Student: The target is a putative acetyltransferase from Smittium: MISGDLFHGGAPKLDSLRLKAIVLIHQMQSSYNDKEERVRLTKELLGTCGETNYLELYAYFDYDCGRVDIGNDVMFGPNVQIYTISHPLESHKSVSVLGFPRPIKIGDNVWIGGGAIILPGITIGNNSVVAAGSIVTKDVPENVVVAGNPAKFMKKIDK

The starting design is a 64-residue minibinder: SAEVYRQLREIANNIEDPELRREFFEAVDELEKEGGLEEILATALTFGRPEHQLRFLNLFVPDN

The two are predicted to dock like this:
Amino acid sequence: MISGDLFHGGAPKLDSLRLKAIVLIHQMQSSYNDKEERVRLTKELLGTCGETNYLELYAYFDYDCGRVDIGNDVMFGPNVQIYTISHPLESHKSVSVLGFPRPIKIGDNVWIGGGAIILPGITIGNNSVVAAGSIVTKDVPENVVVAGNPAKFMKKIDK
Amino acid sequence: SAEVYRQLREIANNIEDPELRREFFEAVDELEKEGGLEEILATALTFGRPEHQLRFLNLFVPDN
């Protein structure tokens, strides 16, 4: 399990975790007709996971270094991509293997539309919706819809 | 507005189930009272399936 600590990107422990994540992701794709197995594999891949209702095919989790915590009743559309590593924007690219794990936290009753991309370090509040195809670059408060690239507040959910 | 009618036509044309089409237009009628329908429809179209588009619209329909 990755704790979210800073990693040097080429470390052997990181490579082992990447290999494990690749195997789990492949198993998830091979089990696309078995919802119970997909939930089990999701829990193995992620740091903590409540009762996730559904992952569509080809959801991608960048399991390299960062922790992803998911609450209950979370729906991911197809091709959602979750990234947990930030890299420095230095002009000295000779240190490009350095990465900063930025954990992601997704609350309860969240709907992440297909094709959405969640950047490192994002928290998504309860009862919120990320519209399909959105690029989430900042935290999402609870009870809202965000949309677009970059994702911005669209509307409050009053339920 | 012309854009609202285009959005309605695009969503409705992808709905083959008559019951789902009826639910769609009922949701639209309710949302028209609230204002902001064009923004909601444009966002709904980002979802690829009609049932997801309707689920999104219903987030803003008053509770029954």
């Amino acid at each position: 399990m990755i704790s979210g600590d800073l990693f040097h990107g080429g470390a052997p422990k990181l490579d082992s975790l990447r290999l494990k994540a690749i195997v789990l992701i492949h198993q998830m794709q091979s089990s696309y007709n078995d919802k119970e197995e997909r939930v089990r594999l999701t829990k193995e891949l992620l740091g903590t996971c409540g009762e996730t209702n559904y992952l569509e095919l080809y959801a991608y989790f960048d399991y390299d270094c960062g922790r992803v915590d998911i609450g209950n009743d979370v729906m991911f559309g197809p091709n959602v991509q979750i990234y947990t590593i930030s890299h420095p924007l230095e002009s000295h690219k000779s240190v490009s293997v350095l990465g900063f794990p930025r954990p992601i936290k997704i609350g309860d009753n969240v709907w992440i539309g297909g094709g959405a991309i969640i950047l490192p370090g994002i928290t998504i509040g309860n009862n919120s919706v990320v519209a399909a195809g959105s690029i989430v670059t900042k935290d999402v408060p609870e009870n809202v819809v965000v949309a677009g690239n970059p994702a911005k507040f669209m509307k409050k959910i009053d339920k | 507005s012309a854009e609202v009618y285009r959005q309605l036509r695009e969503i409705a044309n992808n709905i083959e189930d008559p019951e789902l089409r009826r639910e769609f237009f009922e949701a639209v009628d309710e949302l028209e009272k609230e204002g902001g329908l064009e923004e909601i429809l444009a966002t709904a179209l980002t979802f690829g399936r009609p049932e997801h588009q309707l689920r999104f619209l219903n987030l803003f329909v008053p509770d029954n």

Tutor: Every structure and binding outcome here is a prediction, with no measurement behind it.

Student: What does I40E/T46F/F47W do? The binder's Ile40 touches target Met154 and Lys155, its Thr46 touches Ala132, and its Phe47 touches Trp111, Ala131 and Ala132.

Tutor: Computed binding goes down, and the variant cannot be placed reliably. The new charge or the larger rings may fit poorly, but their effects can't be separated.

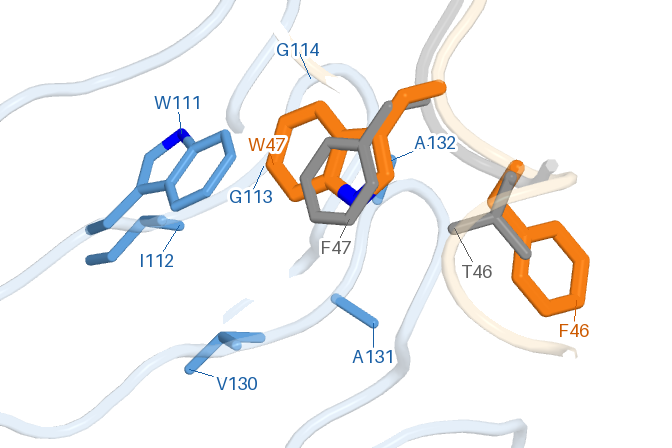
F47W and T46F overlaid on the earlier pose near target Trp111, Ala131 and Ala132, with old side chains gray, new ones orange and target residues blue. Each close-up shows one of several predicted models, with close polar atoms joined by dashes; some don't hold up in repeat predictions, and the text doesn't count them.

Student: What about E39D, in helix 3, where the binder's Glu39 rests against target Met154?

Tutor: It lowers computed binding and leaves the pose uncertain. Aspartate keeps the charge but is shorter, so it may offer methionine too little nonpolar surface.

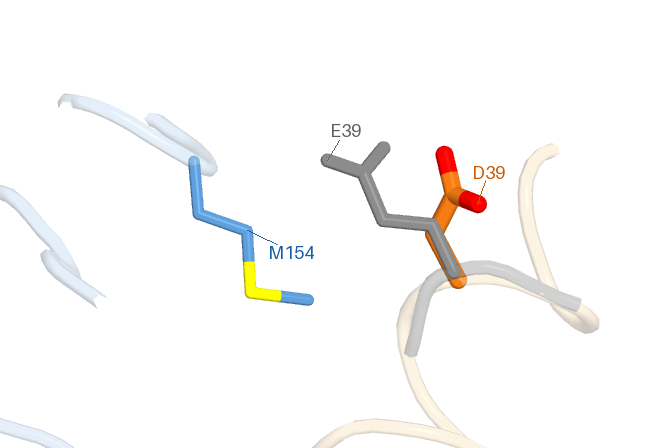
E39D beside target Met154.

Student: F60D replaces a helix 4 ring lying against target Val145 and Lys155. What happens?

Tutor: Down goes computed binding, with no dependable pose. A possible attraction to lysine probably cannot make up for losing hydrophobic cover over valine.

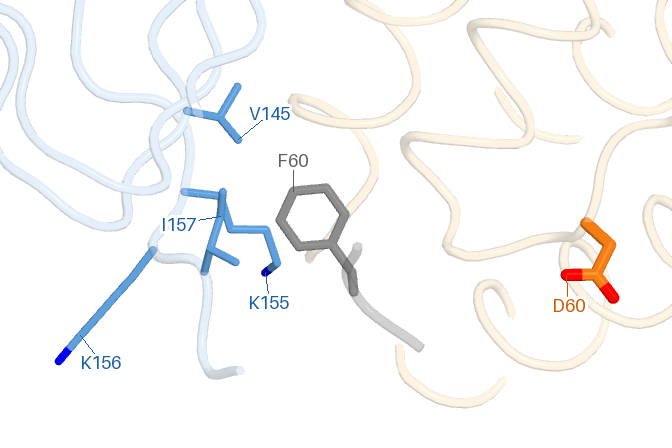
F60D overlaid on the earlier pose near target Val145, Lys155 and Ile157.

Student: And F47M/L59A/F60Y? Besides those two phenylalanines, it changes binder Leu59, which grazes target Val129, Ile157 and Lys159.

Tutor: Computed binding falls, so the starting design stays. No clear pose emerges, and although poorer hydrophobic packing is plausible, no single mutation can be blamed.

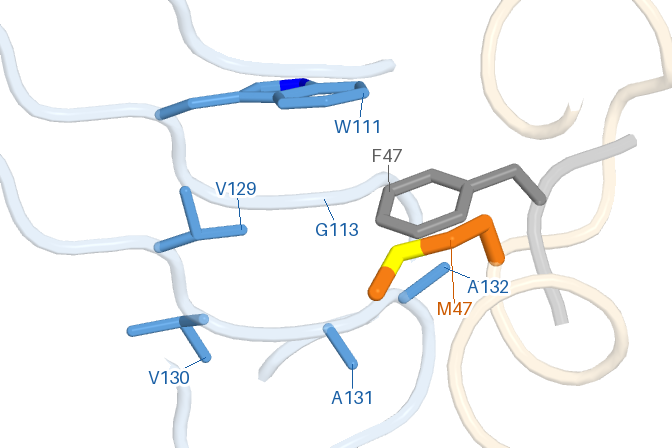
F47M overlaid on the earlier pose near target Trp111, Ala131 and Ala132.

Student: I40V trims the helix 3 side chain that meets target Met154 and Lys155. Does that matter?

Tutor: Computed binding is about level, and the mutation isn't kept. Binder Val40 only brushes Met154, and binder Asp63 loses its salt bridge to target Lys159. Gains elsewhere may compensate, including a hydrogen bond from binder Thr46 to the backbone of target Ala132.

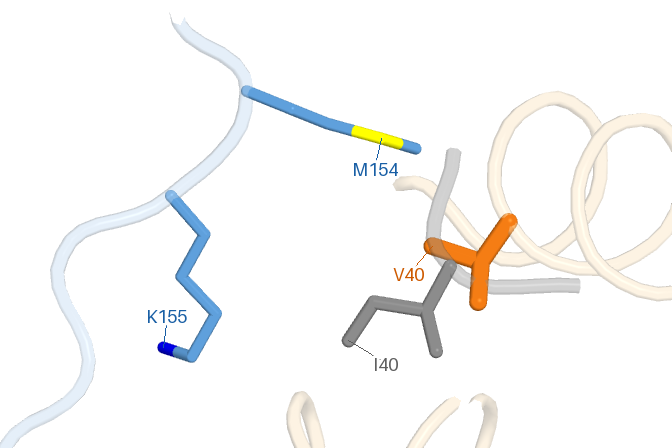
I40V beside target Met154 and Lys155.

Student: How does L59W fare, in helix 4, where leucine only skims target Val129, Ile157 and Lys159?

Tutor: Computed binding goes up, making this the best design so far. The tryptophan spreads across target Asn109, Trp111, Asn127, Val129 and Ile157, so its broad ring probably covers surface that leucine missed. The pose also shifts, and binder Glu34 gains a salt bridge to target Lys155, so the benefit may not all be local.

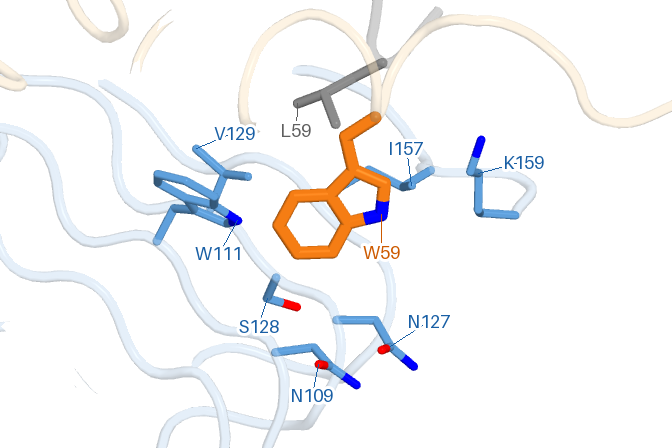
L59W among target Asn109, Trp111, Asn127, Val129 and Ile157.

Student: With L59W carried forward, binder Ile40 contacts target Val145 and Met154. What comes of I40F?

Tutor: A drop in computed binding, with no reliable placement. Since valine was tolerated, the ring may be too bulky for this spot.

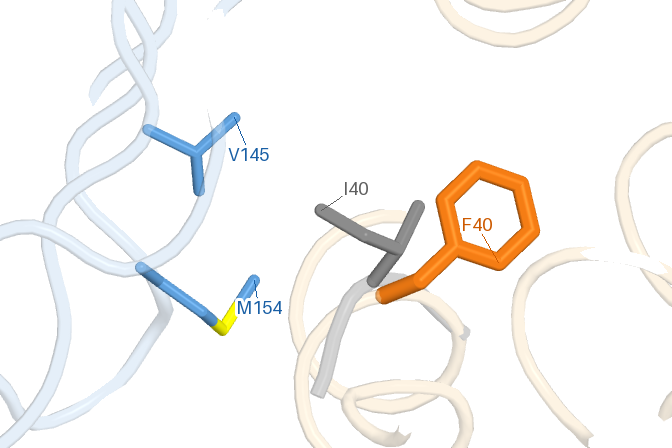
I40F beside target Val145 and Met154.

Student: And I40H, replacing that same isoleucine?

Tutor: Computed binding goes down. Histidine still meets target Val145 and Met154 and adds Lys155, but that lysine's salt bridge to binder Glu34 disappears. The position seems to prefer a compact aliphatic side chain, even when a ring reaches more neighbours.

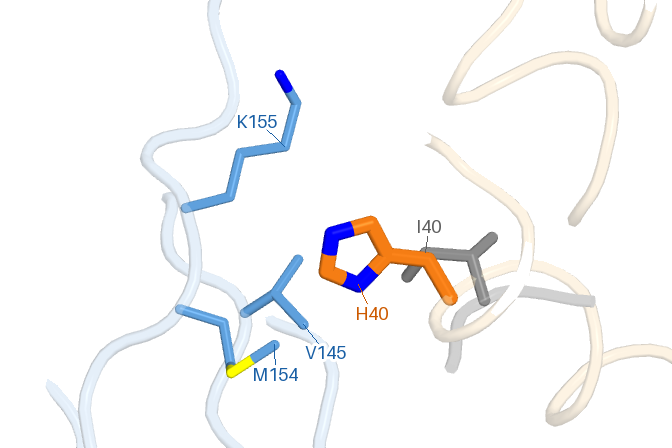
I40H beside target Val145, Met154 and Lys155.

Student: What about L31E/R55K/F60I? Binder Leu31, in helix 2, grazes target Lys155, while binder Arg55 and Phe60 lie against target Trp111 and Val145, respectively.

Tutor: Computed binding drops sharply, and the pose is unresolved. Arginine's flat end and phenylalanine's ring may provide packing that their replacements can't, though the added charge could also contribute.

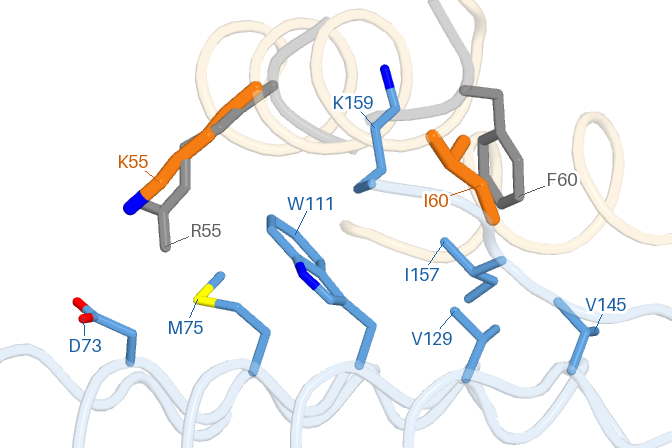
F60I and R55K near target Met75, Trp111, Val145 and Ile157.

Student: How about F47I/H52L/W59Y? The binder's loop residue Phe47 now touches target Phe76, Gly77, Trp111, Ile112 and Gly113. Its His52 touches target Tyr54 and Met75, and its Trp59 covers the patch around target Asn109.

Tutor: That brings computed binding down. Binder Ile47 reaches only Trp111, while Leu52 keeps the histidine's partners. Binder Tyr59 hydrogen-bonds to Asn109 but loses target Ile157. The lost packing may outweigh the new hydrogen bonding, although no mutation is isolated here.

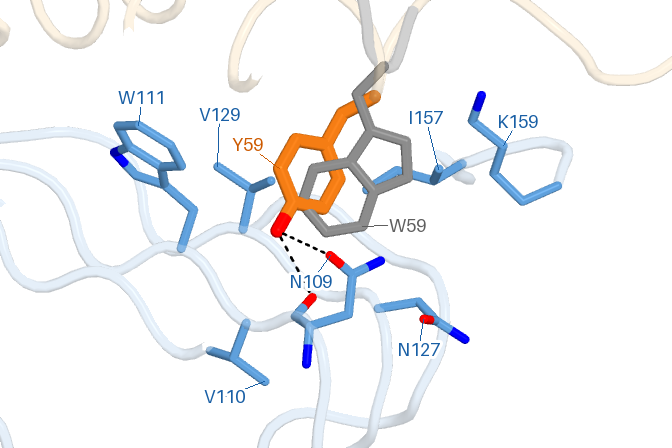
W59Y among target Asn109, Trp111, Asn127 and Val129.

Student: G36F/F47A/D63N changes Phe47 and two other binder loop residues: Gly36, just reaching target Met154, and Asp63, salt-bridged to target Lys159. What is the result?

Tutor: Computed binding declines. Binder Phe36 settles against target Met154 and Lys155, but Ala47 retains only target Trp111, and Asn63 makes no lasting contact. The new ring apparently doesn't offset the losses elsewhere.

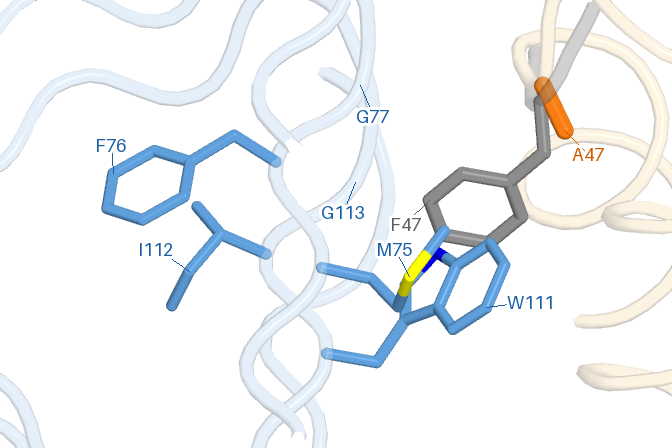
F47A near target Phe76, Gly77, Trp111, Ile112 and Gly113.

Student: What does L31I/G35A/F56R do? Binder Leu31 and Gly35 brush target Lys155, and Phe56, in helix 4, sits on target Trp111 and Val129.

Tutor: Computed binding goes down steeply, without a trustworthy pose. Putting a charge on that hydrophobic patch is a plausible cause, but the other mutations may share the blame.

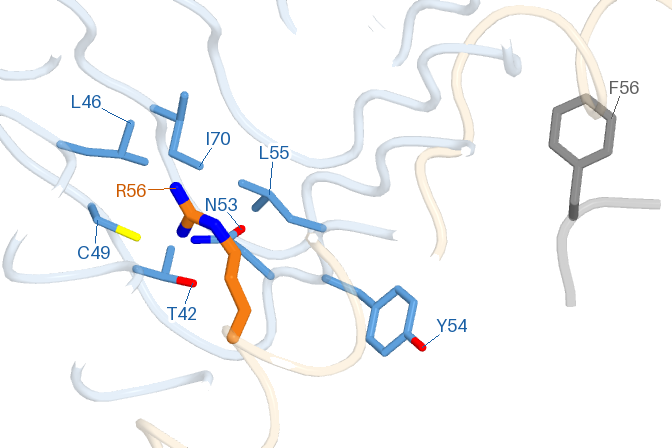
F56R overlaid on the earlier pose, with target Leu46, Tyr54, Leu55 and Ile70.

Student: And F56V alone, at that same contact with target Trp111 and Val129?

Tutor: It reduces computed binding and leaves the placement in doubt. Valine is still hydrophobic, which suggests that this position also needs the ring's size or flat shape.

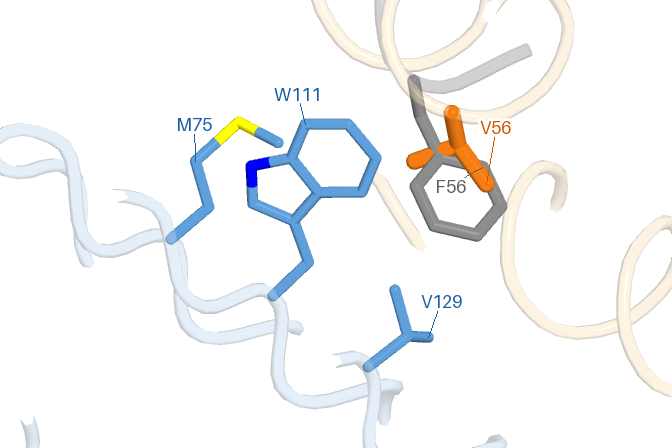
F56V near target Met75, Trp111 and Val129.

Student: What of F47I/R49V/V61D, all in binder loops? Phe47 lies by target Trp111, Arg49 touches target Tyr32 and hydrogen-bonds to Tyr54, and Val61 skims target Lys159.

Tutor: There is a large fall in computed binding, and no pose can be trusted. Removing both the ring and arginine's hydrogen bond may loosen that loop's hold, though the new aspartate could matter too.

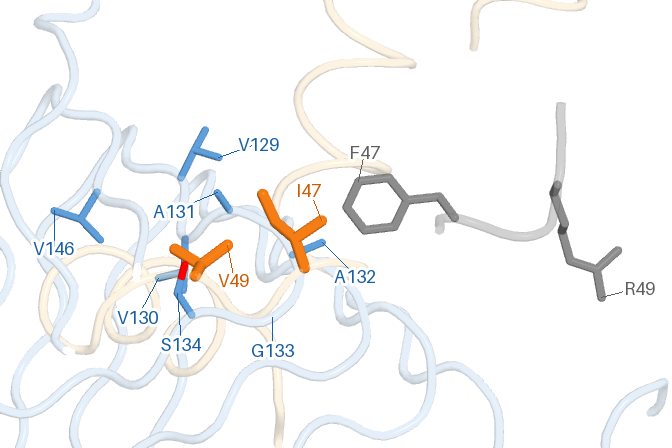
F47I and R49V overlaid on the earlier pose, with target Val129, Ala131, Ala132 and Ser134.

Student: A42F enlarges a helix 3 residue that hardly reaches target Ala132. What follows?

Tutor: Computed binding hardly moves, so the best design so far still carries only L59W. The ring finds no stable partner. Binder Leu37 and Ile40 gain contact with target Lys155 as Glu34 loses its salt bridge there, perhaps an even trade.

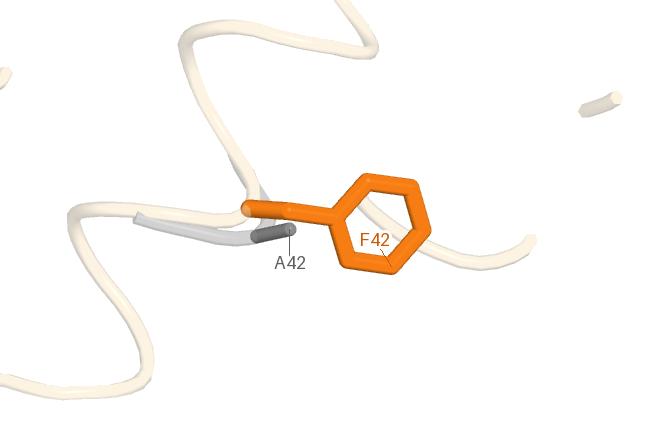
A42F, with no target residue near enough to draw.

Student: And L37M? That binder loop leucine has no consistent contact with the target.

Tutor: Computed binding goes up by a large margin, and L37M joins L59W. The methionine itself only grazes target Lys155. Elsewhere, binder Glu39 gains target Ala131 and Ala147, the backbone of binder Asn58 hydrogen-bonds to target Lys159, and the Glu34 salt bridge is lost. The loop may seat the helices better, but these contacts don't fully explain so large a gain.

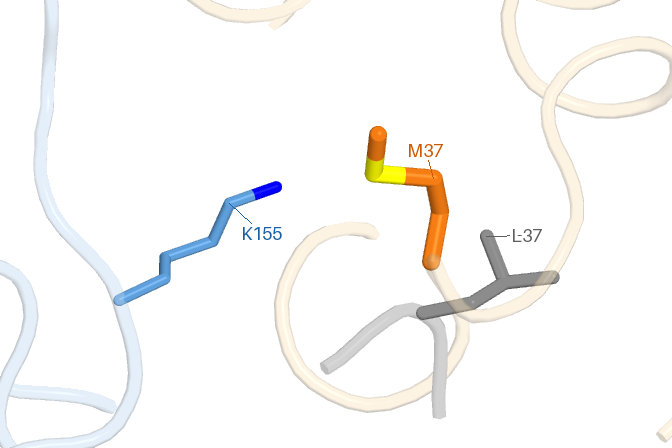
L37M beside target Lys155.

Student: In that design, binder His52 in helix 4 touches target Tyr54 and Trp111. How does H52E compare?

Tutor: Computed binding is essentially unchanged, and histidine stays. The glutamate meets target Met75 but sits near the like charge of target Glu56, and hydrogen bonds from binder Gly48, Arg49 and Val61 are lost. New packing on Met75, also by binder Phe47, may balance that.

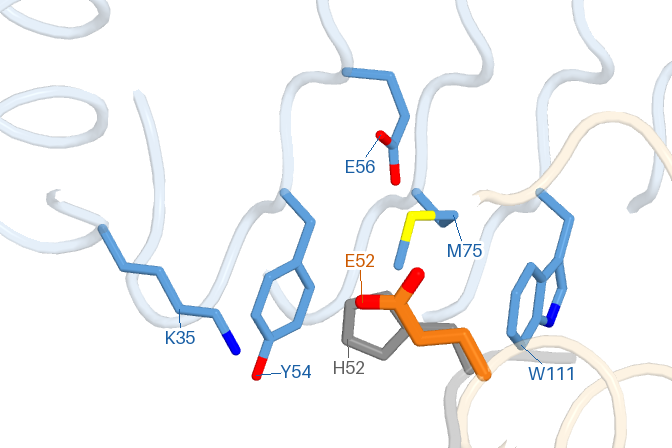
H52E near target Tyr54, Glu56, Met75 and Trp111.

Student: What about E39I, now that binder Glu39 lies against target Ala131, Ala147 and Met154?

Tutor: Computed binding holds steady, so the variant isn't adopted. Isoleucine touches only Met154. Taken with E39D, this suggests that nonpolar contact with methionine matters more here than charge.

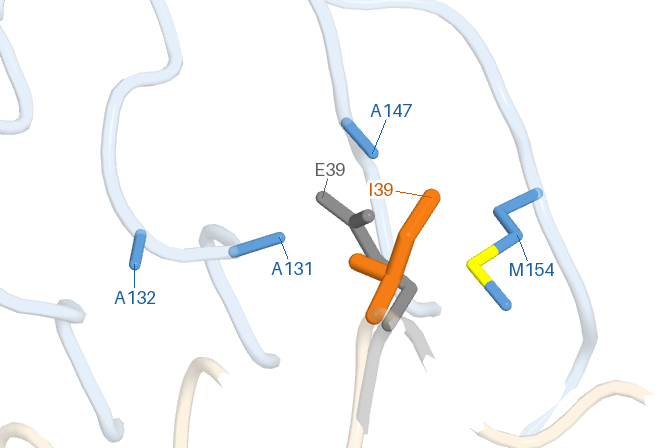
E39I near target Ala131, Ala147 and Met154.

Student: And E34Q/E39I/W59L? Binder Glu34, in helix 2, now has no regular partner, Glu39 sits as just described, and Trp59 covers target Asn109, Trp111, Asn127, Val129 and Ile157.

Tutor: Computed binding rises, and all three mutations are kept. Binder Gln34 has no steady contact, Ile39 touches target Met154, and Leu59 touches only target Trp111. The contacts don't explain the gain. E39I alone was neutral and tryptophan helped earlier, so a residue's value may depend on the rest of the design.

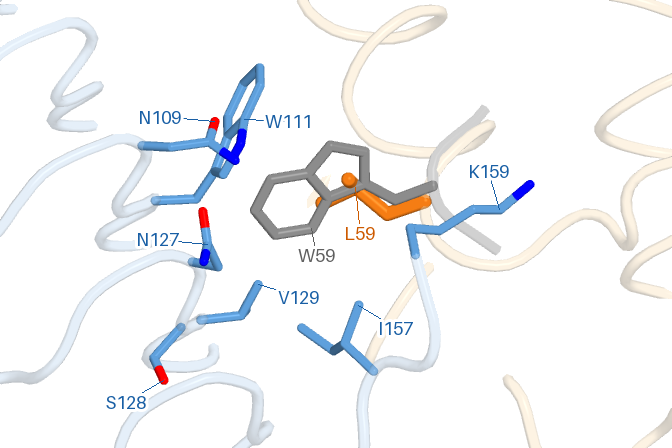
W59L among target Asn109, Trp111, Asn127, Val129 and Ile157.

Student: Which design is best overall?

Tutor: That one. It differs from the start by E34Q/L37M/E39I, with position 59 back to leucine. Its computed binding is far above the start's, and its interface is predicted with confidence.

Its sequence is: SAEVYRQLREIANNIEDPELRREFFEAVDELEKQGGMEIILATALTFGRPEHQLRFLNLFVPDN

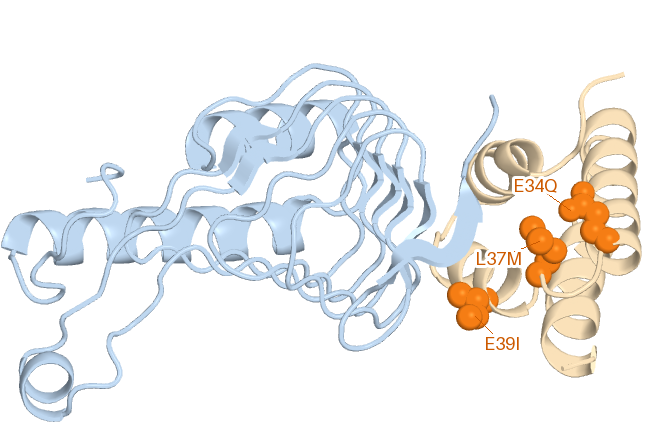
The final complex, with the target pale blue, the binder pale orange and the side chains of E34Q/L37M/E39I as orange spheres.

Student: So what does this target want from a binder?

Tutor: The predictions favor hydrophobic cover over its strands, centred on target Trp111. Binder Phe47, His52, Arg55, Phe56 and Leu59 all meet that residue. Phenylalanine is favored at 56, and probably at 47, although every replacement there came with other mutations. Position 52 tolerates glutamate, and 59 takes leucine or tryptophan depending on context.

A neighbouring patch, around target Val145 and Met154, favors a compact aliphatic residue at binder position 40, phenylalanine at 60, and isoleucine or glutamate at 39. Methionine at 37 is strongly favored despite little direct contact.

Polar contacts complete the modelled interface. Binder Thr43 and Thr46 hydrogen-bond to the target backbone at Ala132 and Gly114, and the backbone of binder Gly48 bonds to target Glu56. Target Lys159 is held by binder Asp63 and the backbones of Asn58 and Val61.

The predictions argue against rings at binder position 40, aspartate at 39 or 60, and shrinking Phe56. They also give no reward for extra bulk at 42, where it finds nothing steady to touch.